User: Which surface does this nanobody cover on the DUF1573 domain-containing protein from an unclassified Prevotella?

Target: MKIHCGRIGIIVFFMCIVYSSCTKNKQKSLVLSKYECNFGKVRHGVLCADFVKLYNKGKKDIRVSRVGGDCGCTTVLIDRRIIVPGDSTVLHFSLDTKEKIGKIVNYIIIEANTDSVVHYVRLLATVE

Starting nanobody: QVQLQESGGGLVQAGGSLRLSCAASGRTSSILAMGWFRQAPGKEREFVAAIVWITGYTKYVDSVKGRFTISRDNSKNTVYLEMNSLKPEDTAVYYCGAFVAGVGDADDADAYNYWGQGTQVTVSS

Backbone model:
Amino acid sequence: MKIHCGRIGIIVFFMCIVYSSCTKNKQKSLVLSKYECNFGKVRHGVLCADFVKLYNKGKKDIRVSRVGGDCGCTTVLIDRRIIVPGDSTVLHFSLDTKEKIGKIVNYIIIEANTDSVVHYVRLLATVE
Amino acid sequence: QVQLQESGGGLVQAGGSLRLSCAASGRTSSILAMGWFRQAPGKEREFVAAIVWITGYTKYVDSVKGRFTISRDNSKNTVYLEMNSLKPEDTAVYYCGAFVAGVGDADDADAYNYWGQGTQVTVSS
Repeated sequence: MKIHCGRIGIIVFFMCIVYSSCTKNKQKSLVLSKYECNFGKVRHGVLCADFVKLYNKGKKDIRVSRVGGDCGCTTVLIDRRIIVPGDSTVLHFSLDTKEKIGKIVNYIIIEANTDSVVHYVRLLATVE
Repeated sequence: QVQLQESGGGLVQAGGSLRLSCAASGRTSSILAMGWFRQAPGKEREFVAAIVWITGYTKYVDSVKGRFTISRDNSKNTVYLEMNSLKPEDTAVYYCGAFVAGVGDADDADAYNYWGQGTQVTVSS
């Protein structure tokens, strides 16, 4: 139900869910420092390593229940799985290019007790 | 394949200090993190400290915070554990581990892929 503010006032407090002019900003509780990591051109056999911070911007503890990669070439190490409000944790990762050539697209997959359960970091490299 | 060699253990009086070293050889470019674990007789292997190789991030078990420092020397592929204010409870075989592949937490021994043979630390009261 939409109510045009400023038209007639309104005493419809009980139905006052004013959608367009009183809508609160909805913020994600888990926010990553980045959602893509591009290693660029790398020689095969080079270990590509980086990290991403996971921030709890919400009001409840966040528990990371699973982390992993979409292939065995991705190694993942997490500092802490419980992130209290206002805090962060770090997820360290590497991509092994030993048996790869050409354009690589891989994903780190993070599952947490957040409204959107699954979170991704896309990993890009061009292996020569 | 990674090989790890610990050194620097020994006998020391309570309150004393030791510096352990772990030299890595083989395919060391694949190491993401290295850690120190310890095992007293009849106990399970316990996490002590870890360092992420590229970022330098460190983690410690609470009982050693402020007393132990993990560090690395990139030029020698070596990780150190500086142990100060040693207590008899620190007596154990200390093992160096390398986290090369897989998924895990820094303090989980099962995540580490390669291990050294250990070095004995004995703290007399």

Model: It covers several strands and an adjoining charged loop. CDR3 pairs backbone to backbone with target V76 and I78 and forms a salt bridge with target R81, while CDR2 lies over target A49, F51, D79 and H92. All structures and outcomes here come from scoring modelled interfaces, not from measurement. Numbering is sequential along each chain, with no antibody scheme. Each trial mutates the parent, the best nanobody so far.

User: What does I54N do? I54 in CDR2 rests against target A49.

Model: The predicted effect is positive, and this becomes the parent. N54 keeps the contact and adds a hydrogen bond to the backbone of target A49. Isoleucine's side chain cannot make that bond, which probably explains the gain.

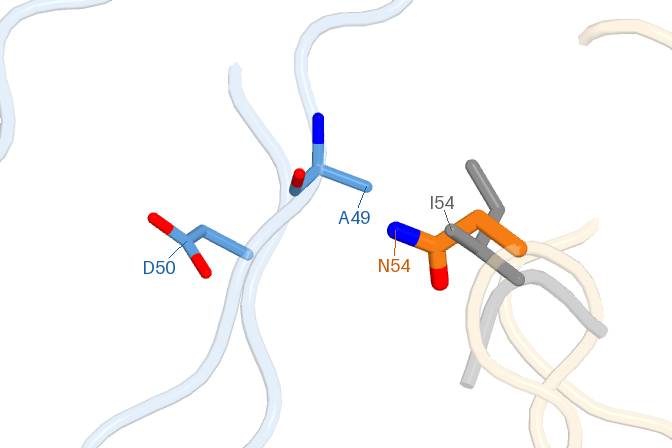
I54N beside target A49 and D50, with the old side chain gray, the new one orange and target residues blue. These views use one predicted model apiece and draw its polar contacts as dashes; the description keeps to bonds found in a majority of the models.

User: And L32D/V52L/G104L/D105E? L32 touches target H92 and F93, and V52 touches target H92. G104 pairs with the backbone of target V76 and I78, while D105 meets target I78 and makes the salt bridge.

Model: It comes out far behind in the prediction, with no reliable placement on the target. Burying a charge at 32 or crowding the backbone pairing at 104 could be responsible, but neither is isolated.

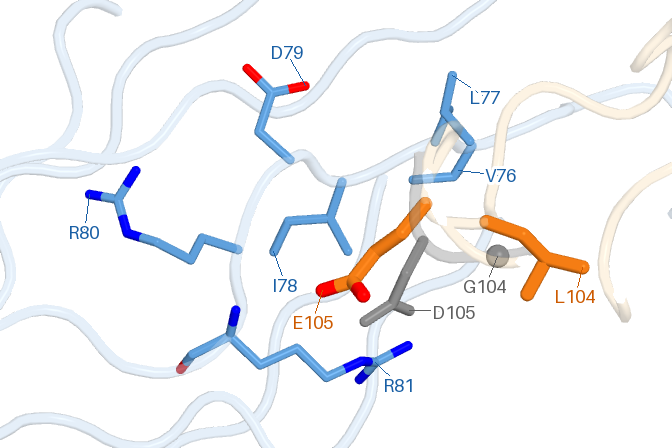
D105E and G104L laid onto the parent's pose, near target V76 through R81.

User: What about S29D/N54Y/A101T/G104S? S29 grazes target L47 and A101 grazes target T75, while N54 and G104 make the hydrogen bonds already described.

Model: This is computed to be strongly unfavorable, and the binding pose is uncertain. Again G104 is replaced, hinting that even serine fits poorly there, though the other mutations may contribute.

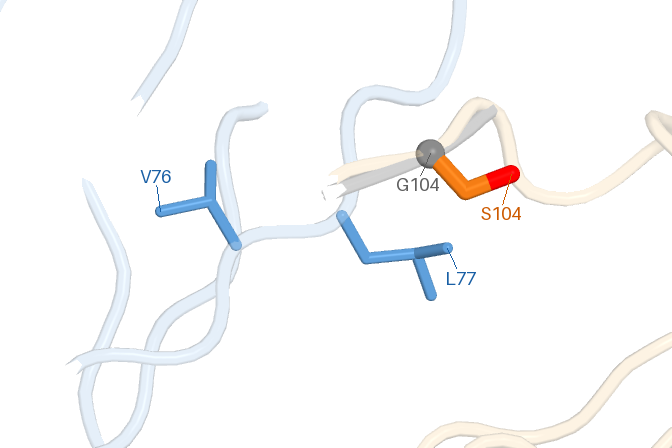
G104S beside target V76 and L77.

User: How does Y57S/F99H fare? In the parent, Y57 lies against target V90 and H92, and F99 against target T75, V76 and L77.

Model: It is far superior by the score, and both mutations carry forward. H99 still touches target T75 and L77 and now hydrogen-bonds to the backbone of target V76. S57 only brushes target D79 and H92, while binder L32 gains contact with target T75 and V76. A ring that can hydrogen-bond plausibly suits this exposed backbone, but removing the bulky tyrosine may also help the nanobody settle.

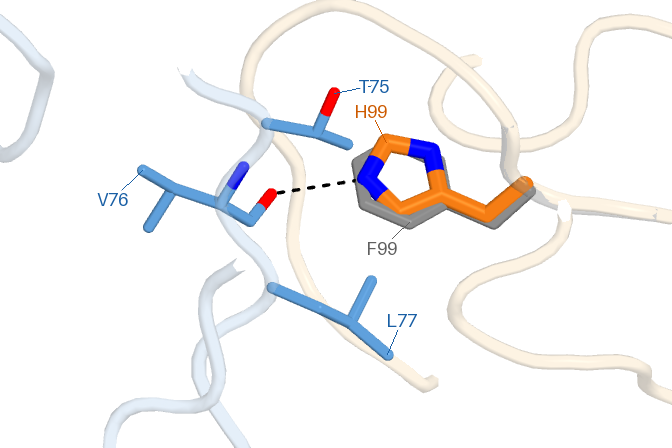
F99H beside target T75, V76 and L77.

User: And S29Q, where the CDR1 serine just reaches target L47?

Model: The predicted effect is neutral, so the parent stays. Q29 is equally marginal, suggesting that this position contributes little. Binder D105 gains contact with target I78 without evident benefit.

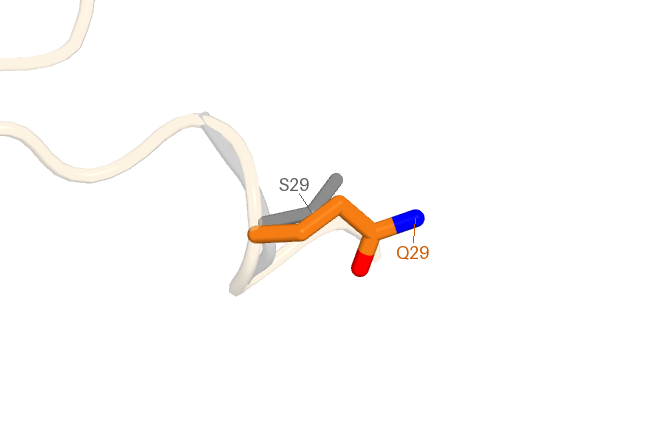
S29Q, with no target residue close enough to draw.

User: What about A109P? This CDR3 alanine has no persistent target contact.

Model: It comes out about level in the prediction and is not kept. Proline makes no lasting contact either, though binder D105 again picks up target I78. The loop seems to tolerate a stiffer residue here.

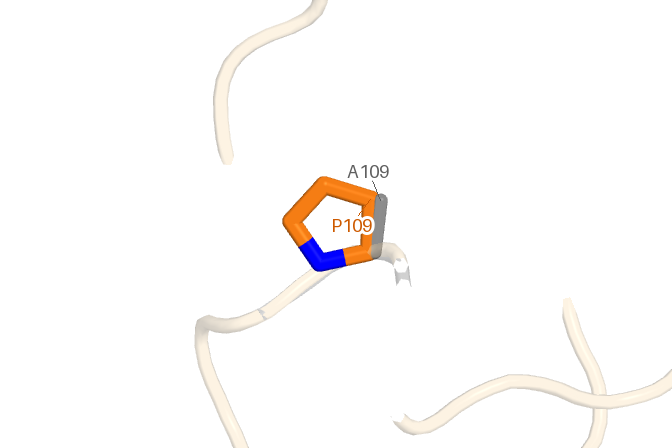
A109P, with no target residue near enough to show.

User: What happens with L32N? L32 in CDR1 now nestles among target T75, V76, H92 and F93.

Model: The predicted effect is strongly negative, and no dependable pose emerges. Asparagine is close to leucine in size but polar, so this spot probably needs hydrophobic packing.

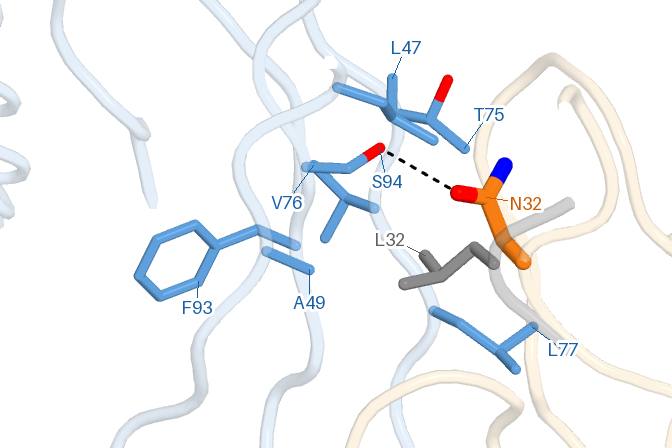
L32N among target L47, A49, T75, V76, L77, F93 and S94.

User: And R27Q/N54H/V103A/A109P? R27 sits near target K98, N54 bonds to target A49, V103 touches target V67 and V76, and A109 has no regular partner.

Model: The combination comes out ahead in the prediction and becomes the parent. Q27 and P109 make no steady contact, H54 touches target A49 without the hydrogen bond, and A103 keeps only target V67. Binder L32 also loses target H92, and binder T55 loses target F51. These losses do not explain a gain. Relieving repulsion between R27 and target K98 might, but no single mutation can take the credit.

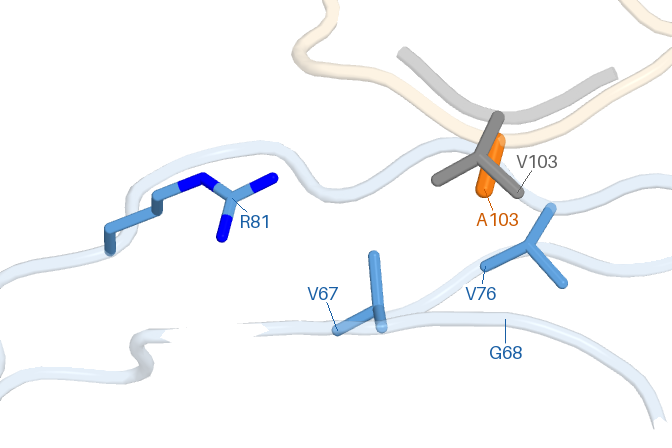
V103A near target V67, G68, V76 and R81.

User: What does G104N do alone? The glycine still pairs with target V76 and I78.

Model: It is far inferior by the score, with no convincing docked arrangement. The pairing probably depends on glycine's small size or on backbone angles that other residues adopt poorly.

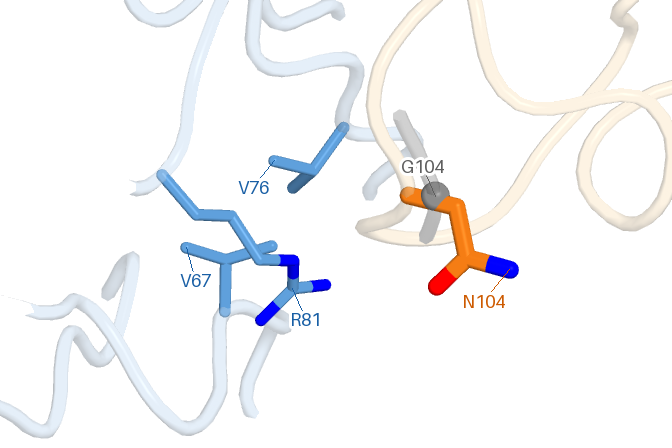
G104N laid onto the parent's pose, near target V67, V76 and R81.

User: How about S29T/L32P/G102I/D105G? S29 skims target L47, and L32 touches target T75, V76 and F93. G102 pairs with the backbone of target V76, and D105 holds target I78 and R81.

Model: This is computed to be highly unfavorable, and the pose is unresolved. Proline may distort CDR1, isoleucine may crowd the strand, and glycine cannot form the salt bridge. Their shares cannot be separated.

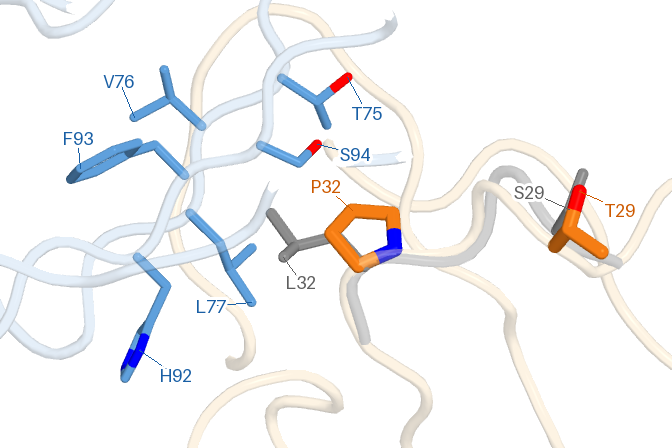
L32P and S29T laid onto the parent's pose, near target T75 to L77 and H92 to S94.

User: And K59H? K59 in CDR2 leans on target D79 and hydrogen-bonds to its backbone.

Model: It comes out behind in the prediction, so lysine stays. H59 still touches and hydrogen-bonds to target D79, but no longer through that residue's backbone. Lysine's reach and positive charge may suit this acidic spot better.

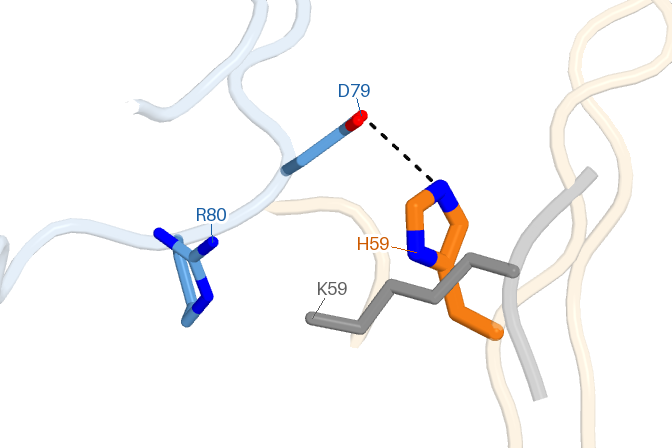
K59H beside target D79 and R80.

User: What about S30R/I31N/L32Y/D105E? S30 and I31 lightly touch target L47, L32 lies against target T75, V76 and F93, and D105 against target I78 and R81.

Model: The predicted effect is large and negative, leaving no trustworthy pose. Tyrosine may be too bulky for leucine's niche, and the longer glutamate may misalign the salt bridge, though this trial isolates neither.

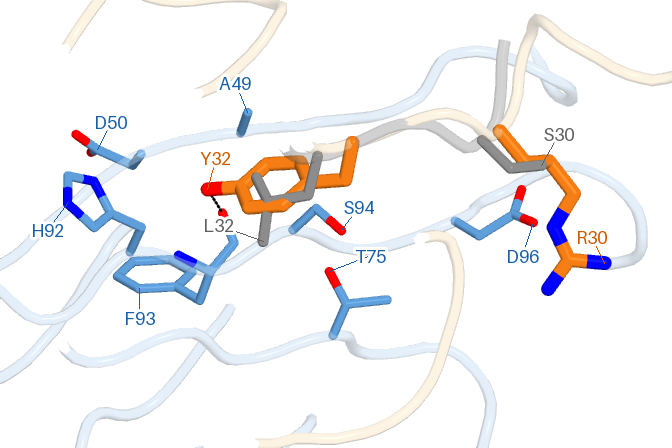
L32Y and S30R near target A49, D50, T75, H92, F93, S94 and D96.

User: How does A103N fare? A103 in CDR3 touches target V67.

Model: By the score it is far inferior. N103 touches target V67, G68 and V76 and hydrogen-bonds to the V76 backbone. However, binder H99 loses its bond to that backbone, binder V100 loses its backbone bond to target T75, and binder L32 loses target V76. The local gain seems to come at the expense of the surrounding network.

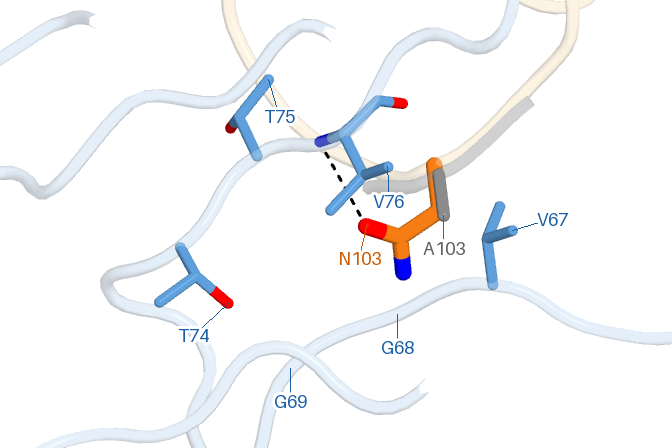
A103N near target V67 to G69 and T74 to V76.

User: And G102T/G104K? Both glycines pair with the backbone of target V76, and G104 also with target I78.

Model: The pair falls far behind in the prediction and cannot be placed with confidence. Side chains here probably obstruct the close approach to the strand. Replacing G104 alone is already damaging, so the separate cost at 102 is unknown.

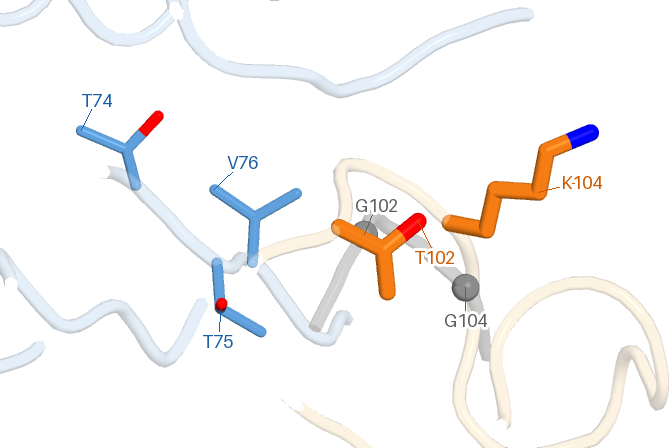
G104K and G102T beside target T74, T75 and V76.

User: What about K59H/V100Y? K59 bonds to the backbone of target D79, and V100 uses its own backbone to bond to target T75.

Model: This is computed to be very unfavorable, and the parent stays. H59 behaves as before, Y100 keeps the backbone bond, and binder L32 regains target H92. The drop exceeds that of K59H alone, suggesting that tyrosine adds a cost, although the contacts do not show why.

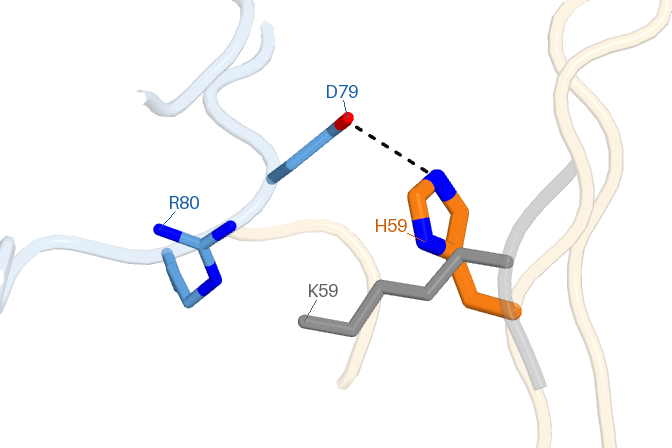
K59H in the double mutant, beside target D79 and R80.

User: Which design is best overall?

Model: The one carrying R27Q/I54H/Y57S/F99H/V103A/A109P. It is far superior to the start by the score, and its interface is modelled with confidence.

Final nanobody: QVQLQESGGGLVQAGGSLRLSCAASGQTSSILAMGWFRQAPGKEREFVAAIVWHTGSTKYVDSVKGRFTISRDNSKNTVYLEMNSLKPEDTAVYYCGAHVAGAGDADDPDAYNYWGQGTQVTVSS

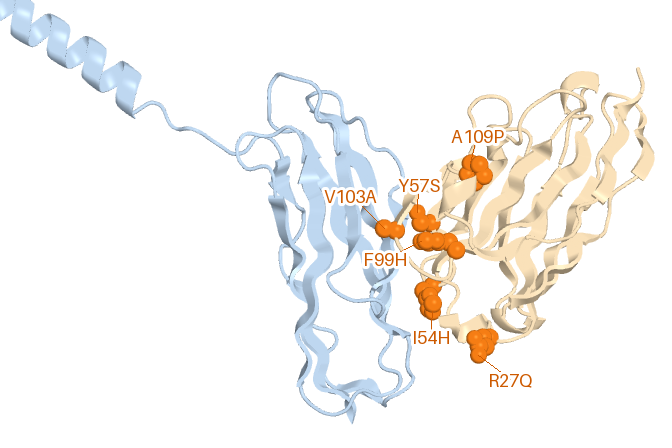
The whole final complex, with the target pale blue, the binder pale orange and side chains that differ from the start as orange spheres.

User: What does this target want from a binder?

Model: The predictions favor a CDR3 lying tightly along target T75 to I78, bonded through the backbones of binder V100, G102, G104 and A106. That points to glycine at 104 and probably 102, a small nonpolar residue at 103, and valine over tyrosine at 100. Histidine at 99 appears to suit the strand by combining packing with a hydrogen bond.

Around that core, they favor hydrophobic leucine at 32 and lysine at 59 beside target D79. The best design also holds target R81 with D105, target H92 with V52 and target A49 with H54, and has a small residue at 57 and a neutral one at 27, though none of these choices is tested alone. The predictions argue against polar replacements at 32, side chains at 104, and added contacts that displace the existing hydrogen bonds along the target strand.